# Substitutions in a minibinder against an Ltp-like HTH domain protein

Target sequence: MQPGSTVSQRNAVRSAEQYLDYSAFSRQGLIEQLEYEGFSTADATFAVDTITVDWNAQAAKAAKAYLDYSAFSRSGLIEQLEYEGYTPAQAAYGAAAAGL

Starting binder sequence: MTFKQLEKFFKEIEKKADLKDPKQRELFEEYKELAEKAKAPEFISFMAMFLQYFNEVVKASKDPKNYKIIYKMAKYRLDKLAKLVAAQ

Predicted starting complex, target first:
């Protein structure tokens, strides 16, 4: 938590950390999840960009979760990850990490 | 992923779901209604995304500490799908 942050910013950070403790998120997906919860775009963006996240690792975690319930081609899994908000590079990384 | 694969996954979730639980019933019934309307192939990714999180809600129903946050993740995705269906 950074010095000089507002209460709302600190709560957004705490909420982002709670979401990441349970599930994989893309950067954009986590911002949108916080906005859904009621945080402003500014506070949600601040929170997600303040915490240290390995987005490639998130993509890998998400890819493996998808393969737990269904078969995907490499291109199909990449498309699904991009849909979730991962960048093309992160989606490719995630598919490769999951064995595709 | 195909609509047939999504239908199979939804039926697998239905087998495990506790539809006496209001949160699970809400997610189940709302998705079922939206799936009847979501016929274009572009909806497949939205539906797969939601079903992944709904499956997590069903698995987490025995974990009261985390259930609320998992439900919020699924509900957001259902609301997003609903907006897209309404816009077609």
């Amino acid at each position: 938590m950074q010095p000089g942050s507002t209460v709302s910013q600190r709560n957004a950070v705490r909420s982002a950390e709670q979401y990441l403790d349970y599930s994989a998120f893309s950067r954009q997906g986590l911002i949108e999840q916080l906005e859904y919860e009621g945080f402003s775009t500014a506070d949600a963006t601040f929170a997600v960009d303040t915490i240290t996240v390995d987005w490639n690792a998130q993509a890998a975690k998400a890819a493996k979760a998808y393969l737990d319930y269904s078969a995907f081609s490499r291109s199909g899994l990449i498309e699904q990850l991009e849909y979730e908000g991962y960048t093309p590079a992160q989606a490719a990384y995630g598919a490769a990490a999951a064995g595709l | 992923m195909t609509f047939k694969q999504l239908e199979k996954f939804f039926k697998e979730i239905e087998k495990k779901a506790d539809l006496k639980d209001p949160k699970q019933r809400e997610l189940f019934e709302e998705y079922k209604e939206l799936a009847e309307k979501a016929k274009a192939p572009e909806f497949i990714s939205f539906m797969a995304m939601f079903l992944q999180y709904f499956n997590e809600v069903v698995k987490a129903s025995k974990d009261p500490k985390n259930y609320k946050i998992i439900y919020k993740m699924a509900k957001y995705r259902l609301d997003k799908l609903a907006k897209l269906v309404a816009a077609q």

The target was the putative host cell surface-exposed lipoprotein Ltp-like HTH region domain-containing protein, and the binder was a helical design of 88 residues. The structures and binding outcomes described here are all predictions, with no experimental measurements behind them.

The site had two tyrosine-rich patches. Binder helix 4 lay against target Tyr19, Tyr22, Phe25 and Tyr36, with polar links to target Glu32, Gln33 and Glu37. Binder helices 1 and 3 met the other patch, which included target Tyr66, Tyr69, Gln80, Tyr83 and Glu84. Each trial made one substitution in the baseline, meaning the best design up to that point.

## Trial 1: F9M

With F9M in place, the binder was predicted to bind about as before. Phe9, in binder helix 1, had rested against target Tyr69, whereas methionine found no lasting partner. Binder Gln52 also stopped packing against target Ala65. The aromatic pairing apparently contributed little, and the starting design remained the baseline.

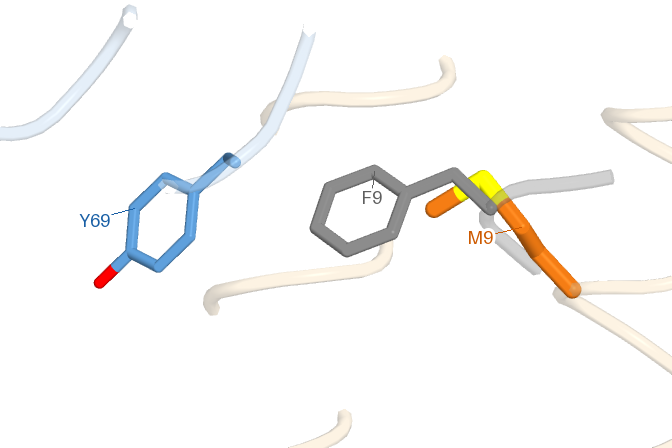
F9M beside target Tyr69, with the old side chain in gray, the new one in orange and target residues in blue. Dashes in these pictures mark polar contacts in a single prediction; the text follows the consensus of the predictions, so the two can differ.

## Trial 2: R77N

The R77N variant's predicted grip on the target was looser than before. Arg77, in binder helix 4, had hydrogen-bonded to target Gln33, which asparagine only grazed. The shorter side chain probably lacked the reach for that bond, and a new hydrogen bond from binder Asn66 to target Tyr22 did not compensate. Arg77 was kept.

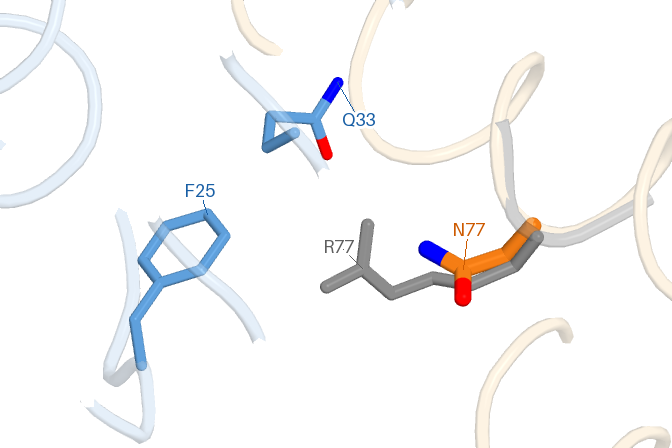
R77N with target Phe25 and Gln33.

## Trial 3: F46P

The F46P variant showed greatly improved binding in the prediction and became the baseline. In binder helix 3, proline lay against target Tyr83, as phenylalanine had. Elsewhere, target Tyr22 gained a hydrogen bond from binder Asn66 and packing from binder Ile69, while losing binder Ile70 and Met73. Binder Gln52 no longer packed against target Ala65.

These exchanges do not readily explain so large a gain. Proline's compact ring and restricted backbone may have seated helix 3 more favorably.

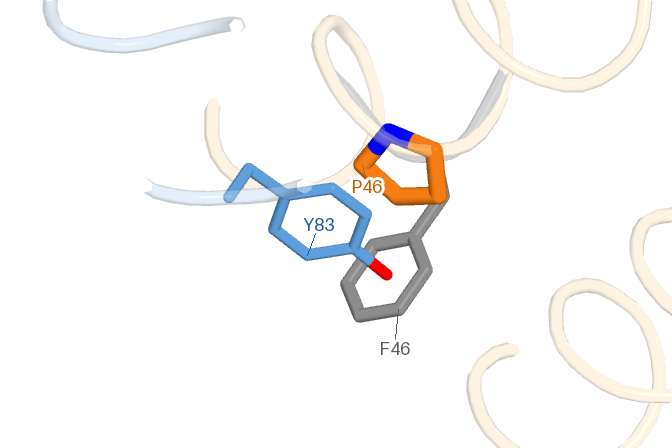
F46P with target Tyr83.

## Trial 4: F9K

In the F9K variant, the modelled association with the target was about as strong as in the baseline. Lysine kept the phenylalanine's contact with target Tyr69, hydrogen-bonded to that residue's backbone and reached target Ser70. Two hydrogen bonds disappeared, from binder Gln52 to the target Ala65 backbone and from binder Lys59 to target Tyr69. Gains and losses may have cancelled, and Phe9 stayed.

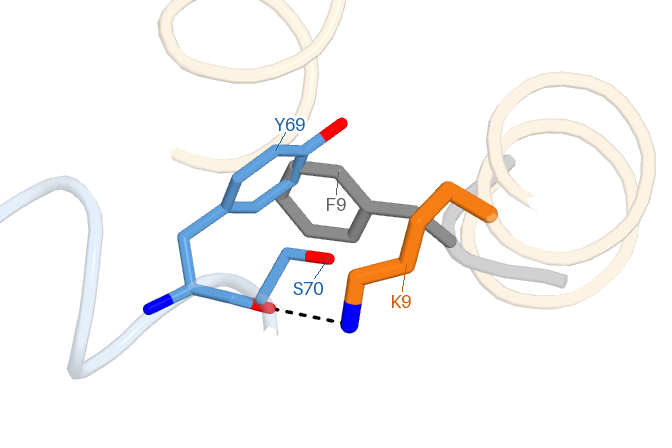
F9K with target Tyr69 and Ser70.

## Trial 5: N66A

N66A appeared to leave predicted affinity higher, and it joined F46P in the baseline. Asn66, in binder helix 4, had both hydrogen-bonded to target Tyr22 and packed against it. Alanine kept only the packing, while binder Ile70 and Met73 regained contact with that tyrosine. A small, helix-favoring side chain plausibly let nonpolar groups close around the ring, which may have been worth more than the hydrogen bond.

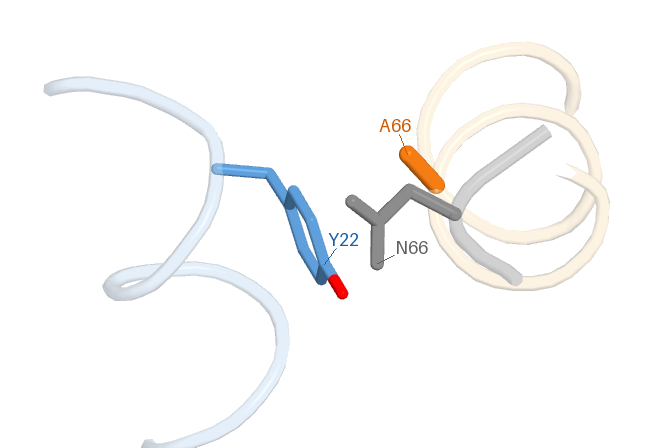
N66A with target Tyr22.

## Trial 6: Q52F

Once Q52F was introduced, the binder was expected to hold the target much as before. Gln52, in binder helix 3, had hydrogen-bonded to the backbone of target Ala65 and leaned on target Tyr66. Phenylalanine gave up the bond but lay against target Ala65, Tyr66 and Tyr69. Broader packing seemed an even trade for the polar link, and the substitution was not carried forward.

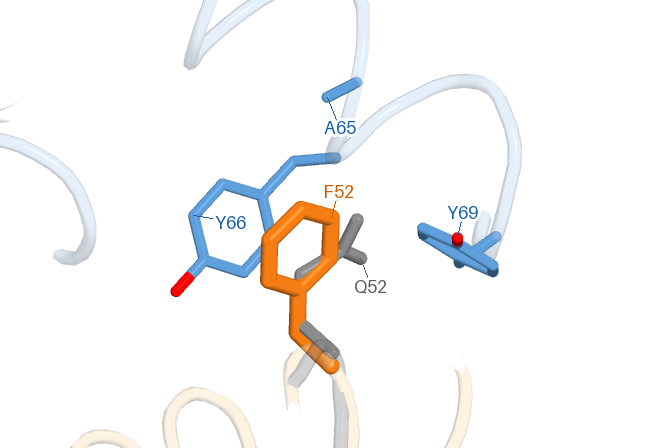
Q52F with target Ala65, Tyr66 and Tyr69.

## Trial 7: F9K

On the baseline that now carried Ala66, the F9K variant's computed grip was neither appreciably tighter nor looser. Lysine again added a backbone hydrogen bond to the existing contact with target Tyr69 and touched target Ser70. Binder Met73 picked up target Gln33, but binder Gln5 and Gln52 lost their bonds to the backbones of target Ala71 and Ala65, respectively. Phe9 was retained.

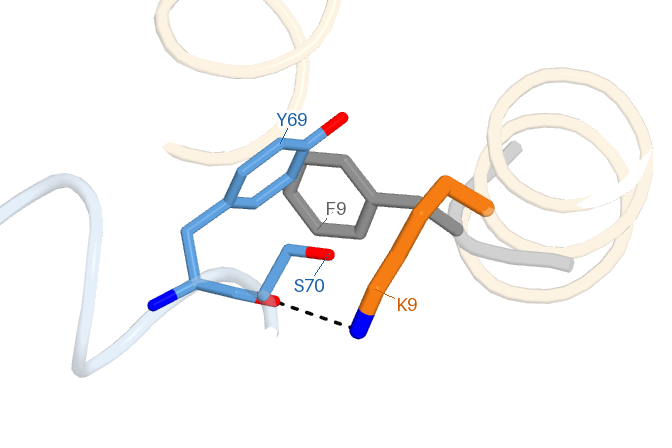
F9K alongside target Tyr69 and Ser70.

## Trial 8: Q5F

The Q5F variant showed essentially unchanged binding in the model. Gln5, in binder helix 1, had hydrogen-bonded to the backbone of Ala71 in a target loop. The phenyl ring could not make that bond and settled against neighboring target Ser70. This loop seemed to accept either kind of contact, and the baseline stood.

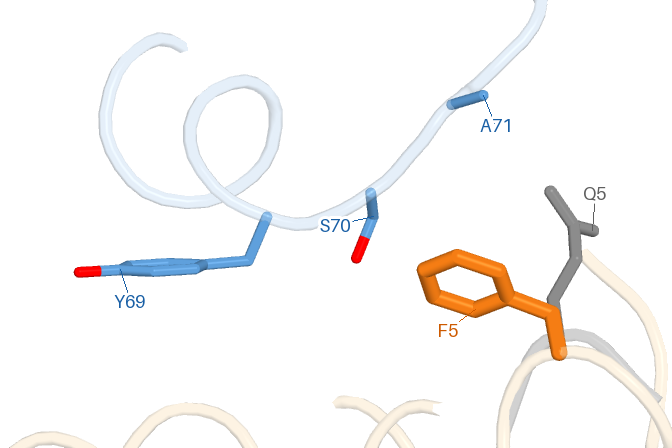
Q5F with target Tyr69, Ser70 and Ala71.

## Trial 9: Y76L

In the Y76L variant, predicted binding was about as strong as in the baseline. Tyr76, in binder helix 4, had spanned target Glu32, Gln33 and Tyr36 and hydrogen-bonded to the glutamate. Leucine lost both interactions with target Glu32 but still covered the other two residues. Nonpolar bulk therefore looked sufficient here, although it offered no advantage and Tyr76 stayed.

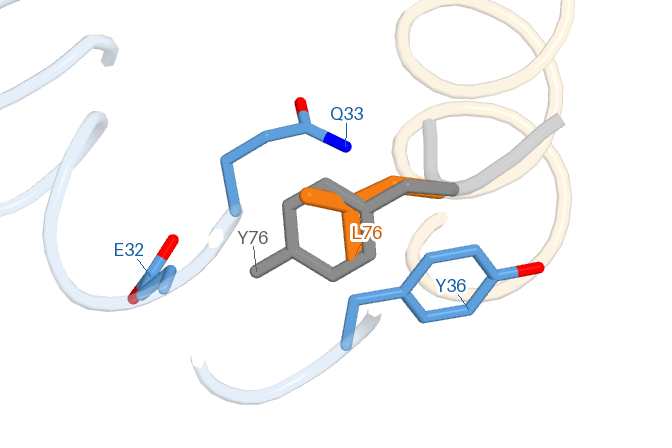
Y76L with target Glu32, Gln33 and Tyr36.

## Trial 10: M73F

M73F seemed to leave computed affinity where it was. Met73, in binder helix 4, sat among target Tyr19, Tyr22, Ser23 and Phe25. Phenylalanine kept those neighbors and added target Gln33. Binder Lys72 gained packing against target Glu37, while binder Gln52 lost its bond to the target Ala65 backbone. This largely aromatic patch apparently suited either hydrophobic side chain, and Met73 was kept.

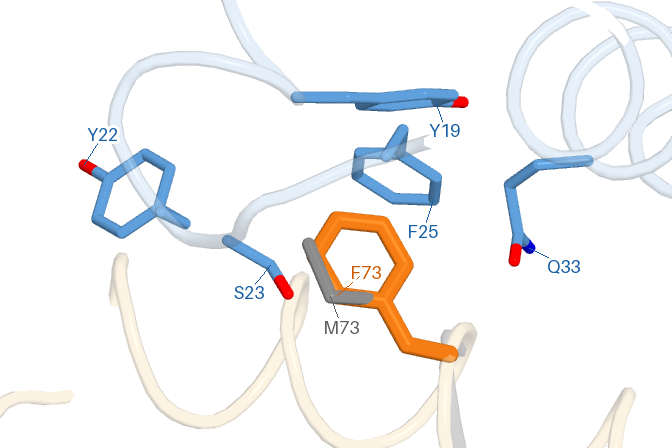
M73F with target Tyr19, Tyr22, Ser23, Phe25 and Gln33.

## Trial 11: K75W

With K75W in place, the binder was predicted to bind about as tightly as before. Lys75, in binder helix 4, had only brushed target Tyr36, whereas tryptophan packed against it. Binder Tyr76 and Asp79 already contacted that tyrosine, so another ring may have had little to add. The baseline did not change.

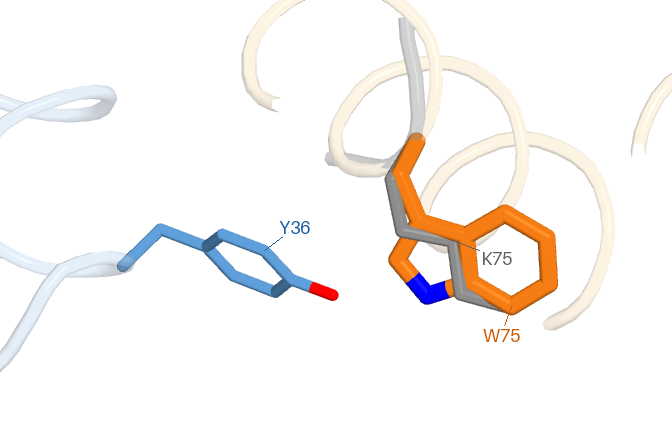
K75W with target Tyr36.

## Trial 12: F9Y

The F9Y variant's modelled grip was much the same as before. Tyrosine rested on target Tyr69 as phenylalanine had, and its hydroxyl made no hydrogen bond to the target. Binder Gln52 lost its bond to the target Ala65 backbone. Together with the methionine and lysine results, this suggested a permissive position, and Phe9 remained.

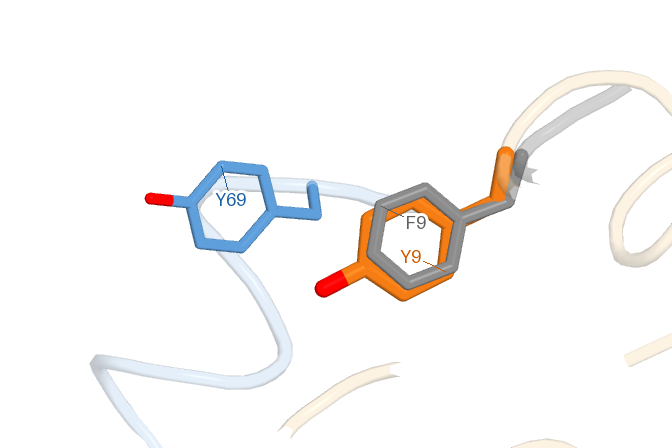
F9Y with target Tyr69.

## Trial 13: K75R

The K75R variant showed no clear change in predicted binding and was set aside. Arginine kept the positive charge and, like lysine, made only glancing contact with target Tyr36. Binder Tyr53, Tyr76 and Arg77 lost their hydrogen bonds to target Ser23, Glu32 and Gln33, respectively. Since those losses carried no evident cost, the missing bond to target Gln33 may not fully explain the earlier R77N result.

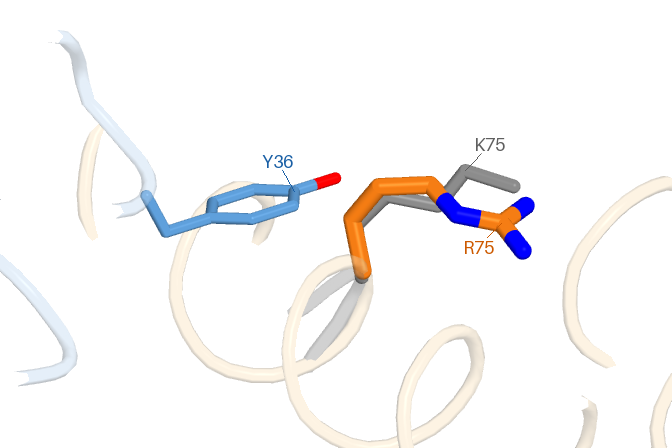
K75R with target Tyr36.

## Trial 14: I69Q

In the I69Q variant, the computed association with the target was weaker than in the baseline. Ile69, in binder helix 4, had packed against target Gln18, Tyr19 and Tyr22. Glutamine hydrogen-bonded to target Gln18 but packed only against Tyr22, and that bond probably could not repay the lost nonpolar contact.

Binder Met73 also shifted from target Tyr22 to Gln33, binder Tyr76 came off target Gln33, and binder Tyr53 lost its bond to target Ser23. Ile69 was retained.

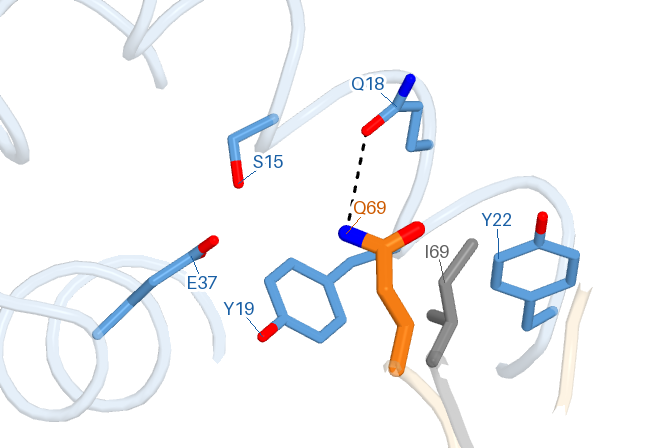
I69Q with target Ser15, Gln18, Tyr19, Tyr22 and Glu37.

## Trial 15: M49S

M49S appeared to raise predicted affinity, and it entered the baseline alongside F46P and N66A. Met49, in binder helix 3, had lain against target Tyr83 and Glu84. Serine kept the tyrosine contact and hydrogen-bonded to the glutamate. A small hydroxyl donor was likely a better neighbor for that carboxylate than a long nonpolar side chain.

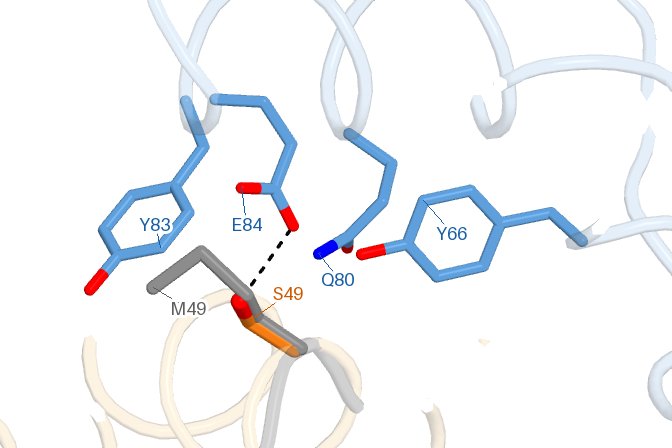
M49S with target Tyr66, Gln80, Tyr83 and Glu84.

## Trial 16: S45P

Once S45P was made, the binder was expected to bind about as before. Ser45, in binder helix 3, had touched target Tyr83 and hydrogen-bonded to target Gln80 through both backbone and side chain. Proline lost only the side-chain bond and added contact with target Glu79. Binder Tyr53, Met73 and Lys80 gained packing against target Ser23, Gln33 and Tyr83, respectively. The extra contacts brought no clear benefit, so Ser45 stayed.

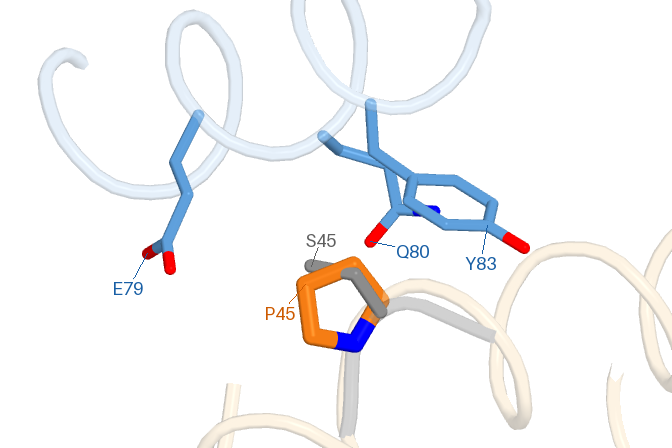
S45P with target Glu79, Gln80 and Tyr83.

## Trial 17: S45A

The S45A variant's predicted grip was about level with the baseline's. Alanine removed the hydroxyl's bond to target Gln80, while preserving the backbone bond and the packing against target Tyr83. Serine, proline and alanine all shared those last two interactions, which suggested that the hydroxyl was dispensable. The substitution was not kept.

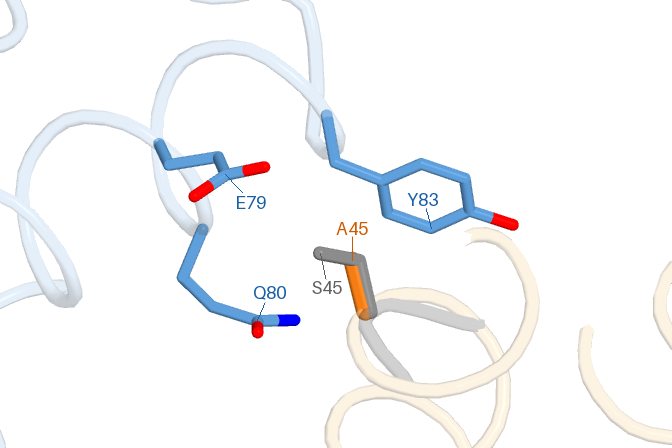
S45A with target Glu79, Gln80 and Tyr83.

## Trial 18: I69W

The I69W variant showed roughly unchanged binding in the model. Tryptophan preserved the isoleucine's packing against target Gln18, Tyr19 and Tyr22, extended to target Ser15 and hydrogen-bonded to target Gln18. Binder Lys72 also met target Tyr19. Unlike glutamine, tryptophan kept a broad nonpolar face on this patch, which may be why it was tolerated. Ile69 remained in the baseline.

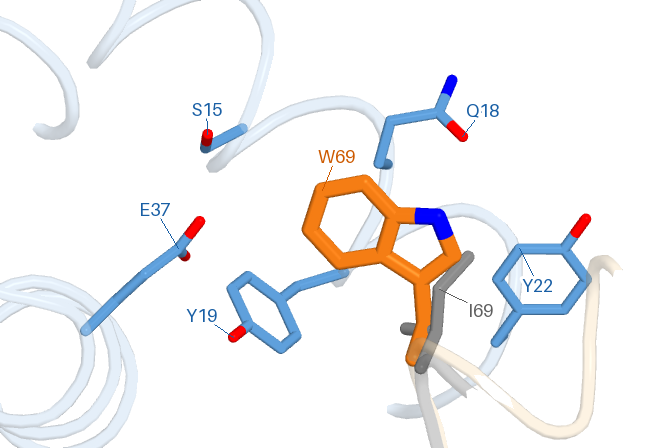
I69W with target Ser15, Gln18, Tyr19, Tyr22 and Glu37.

## The final design

The best design carried F46P, M49S and N66A. It was predicted to bind far better than the starting design, and its interface was modelled with confidence.

Final binder sequence: MTFKQLEKFFKEIEKKADLKDPKQRELFEEYKELAEKAKAPEFISPMASFLQYFNEVVKASKDPKAYKIIYKMAKYRLDKLAKLVAAQ

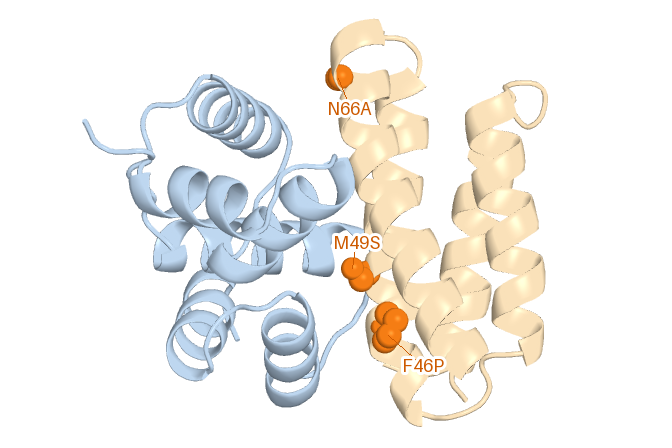
The whole final complex, with the target in pale blue, the binder in pale orange and the side chains that differ from the start as orange spheres.

## What this target wants from a binder

On binder helix 3, the predictions favored compact side chains against target Tyr83. Pro46 gave the largest gain, for reasons the contacts left unclear, and Ser49 supplied a hydrogen-bonding partner for target Glu84. Binder position 45 held target Gln80 through a backbone hydrogen bond and accepted serine, alanine or proline.

On binder helix 4, they favored a nonpolar surface over target Tyr19, Tyr22 and Phe25. The binder provided it with a small Ala66, Ile70, and substantial hydrophobic residues at 69 (isoleucine or tryptophan) and 73 (methionine or phenylalanine). Tyrosine or leucine served at 76, and arginine was preferred to asparagine at 77. Salt bridges from binder Lys72 to target Glu37 and from binder Lys80 to target Glu32 were present in both the starting and final designs, but neither position was varied.

The predictions argued against shortening binder Arg77 to asparagine, placing polar amides at binder positions 66 or 69, and keeping phenylalanine at 46 or methionine at 49. They were indifferent to the substitutions tried at binder positions 5, 9, 52 and 75, where even added contacts did not improve computed binding.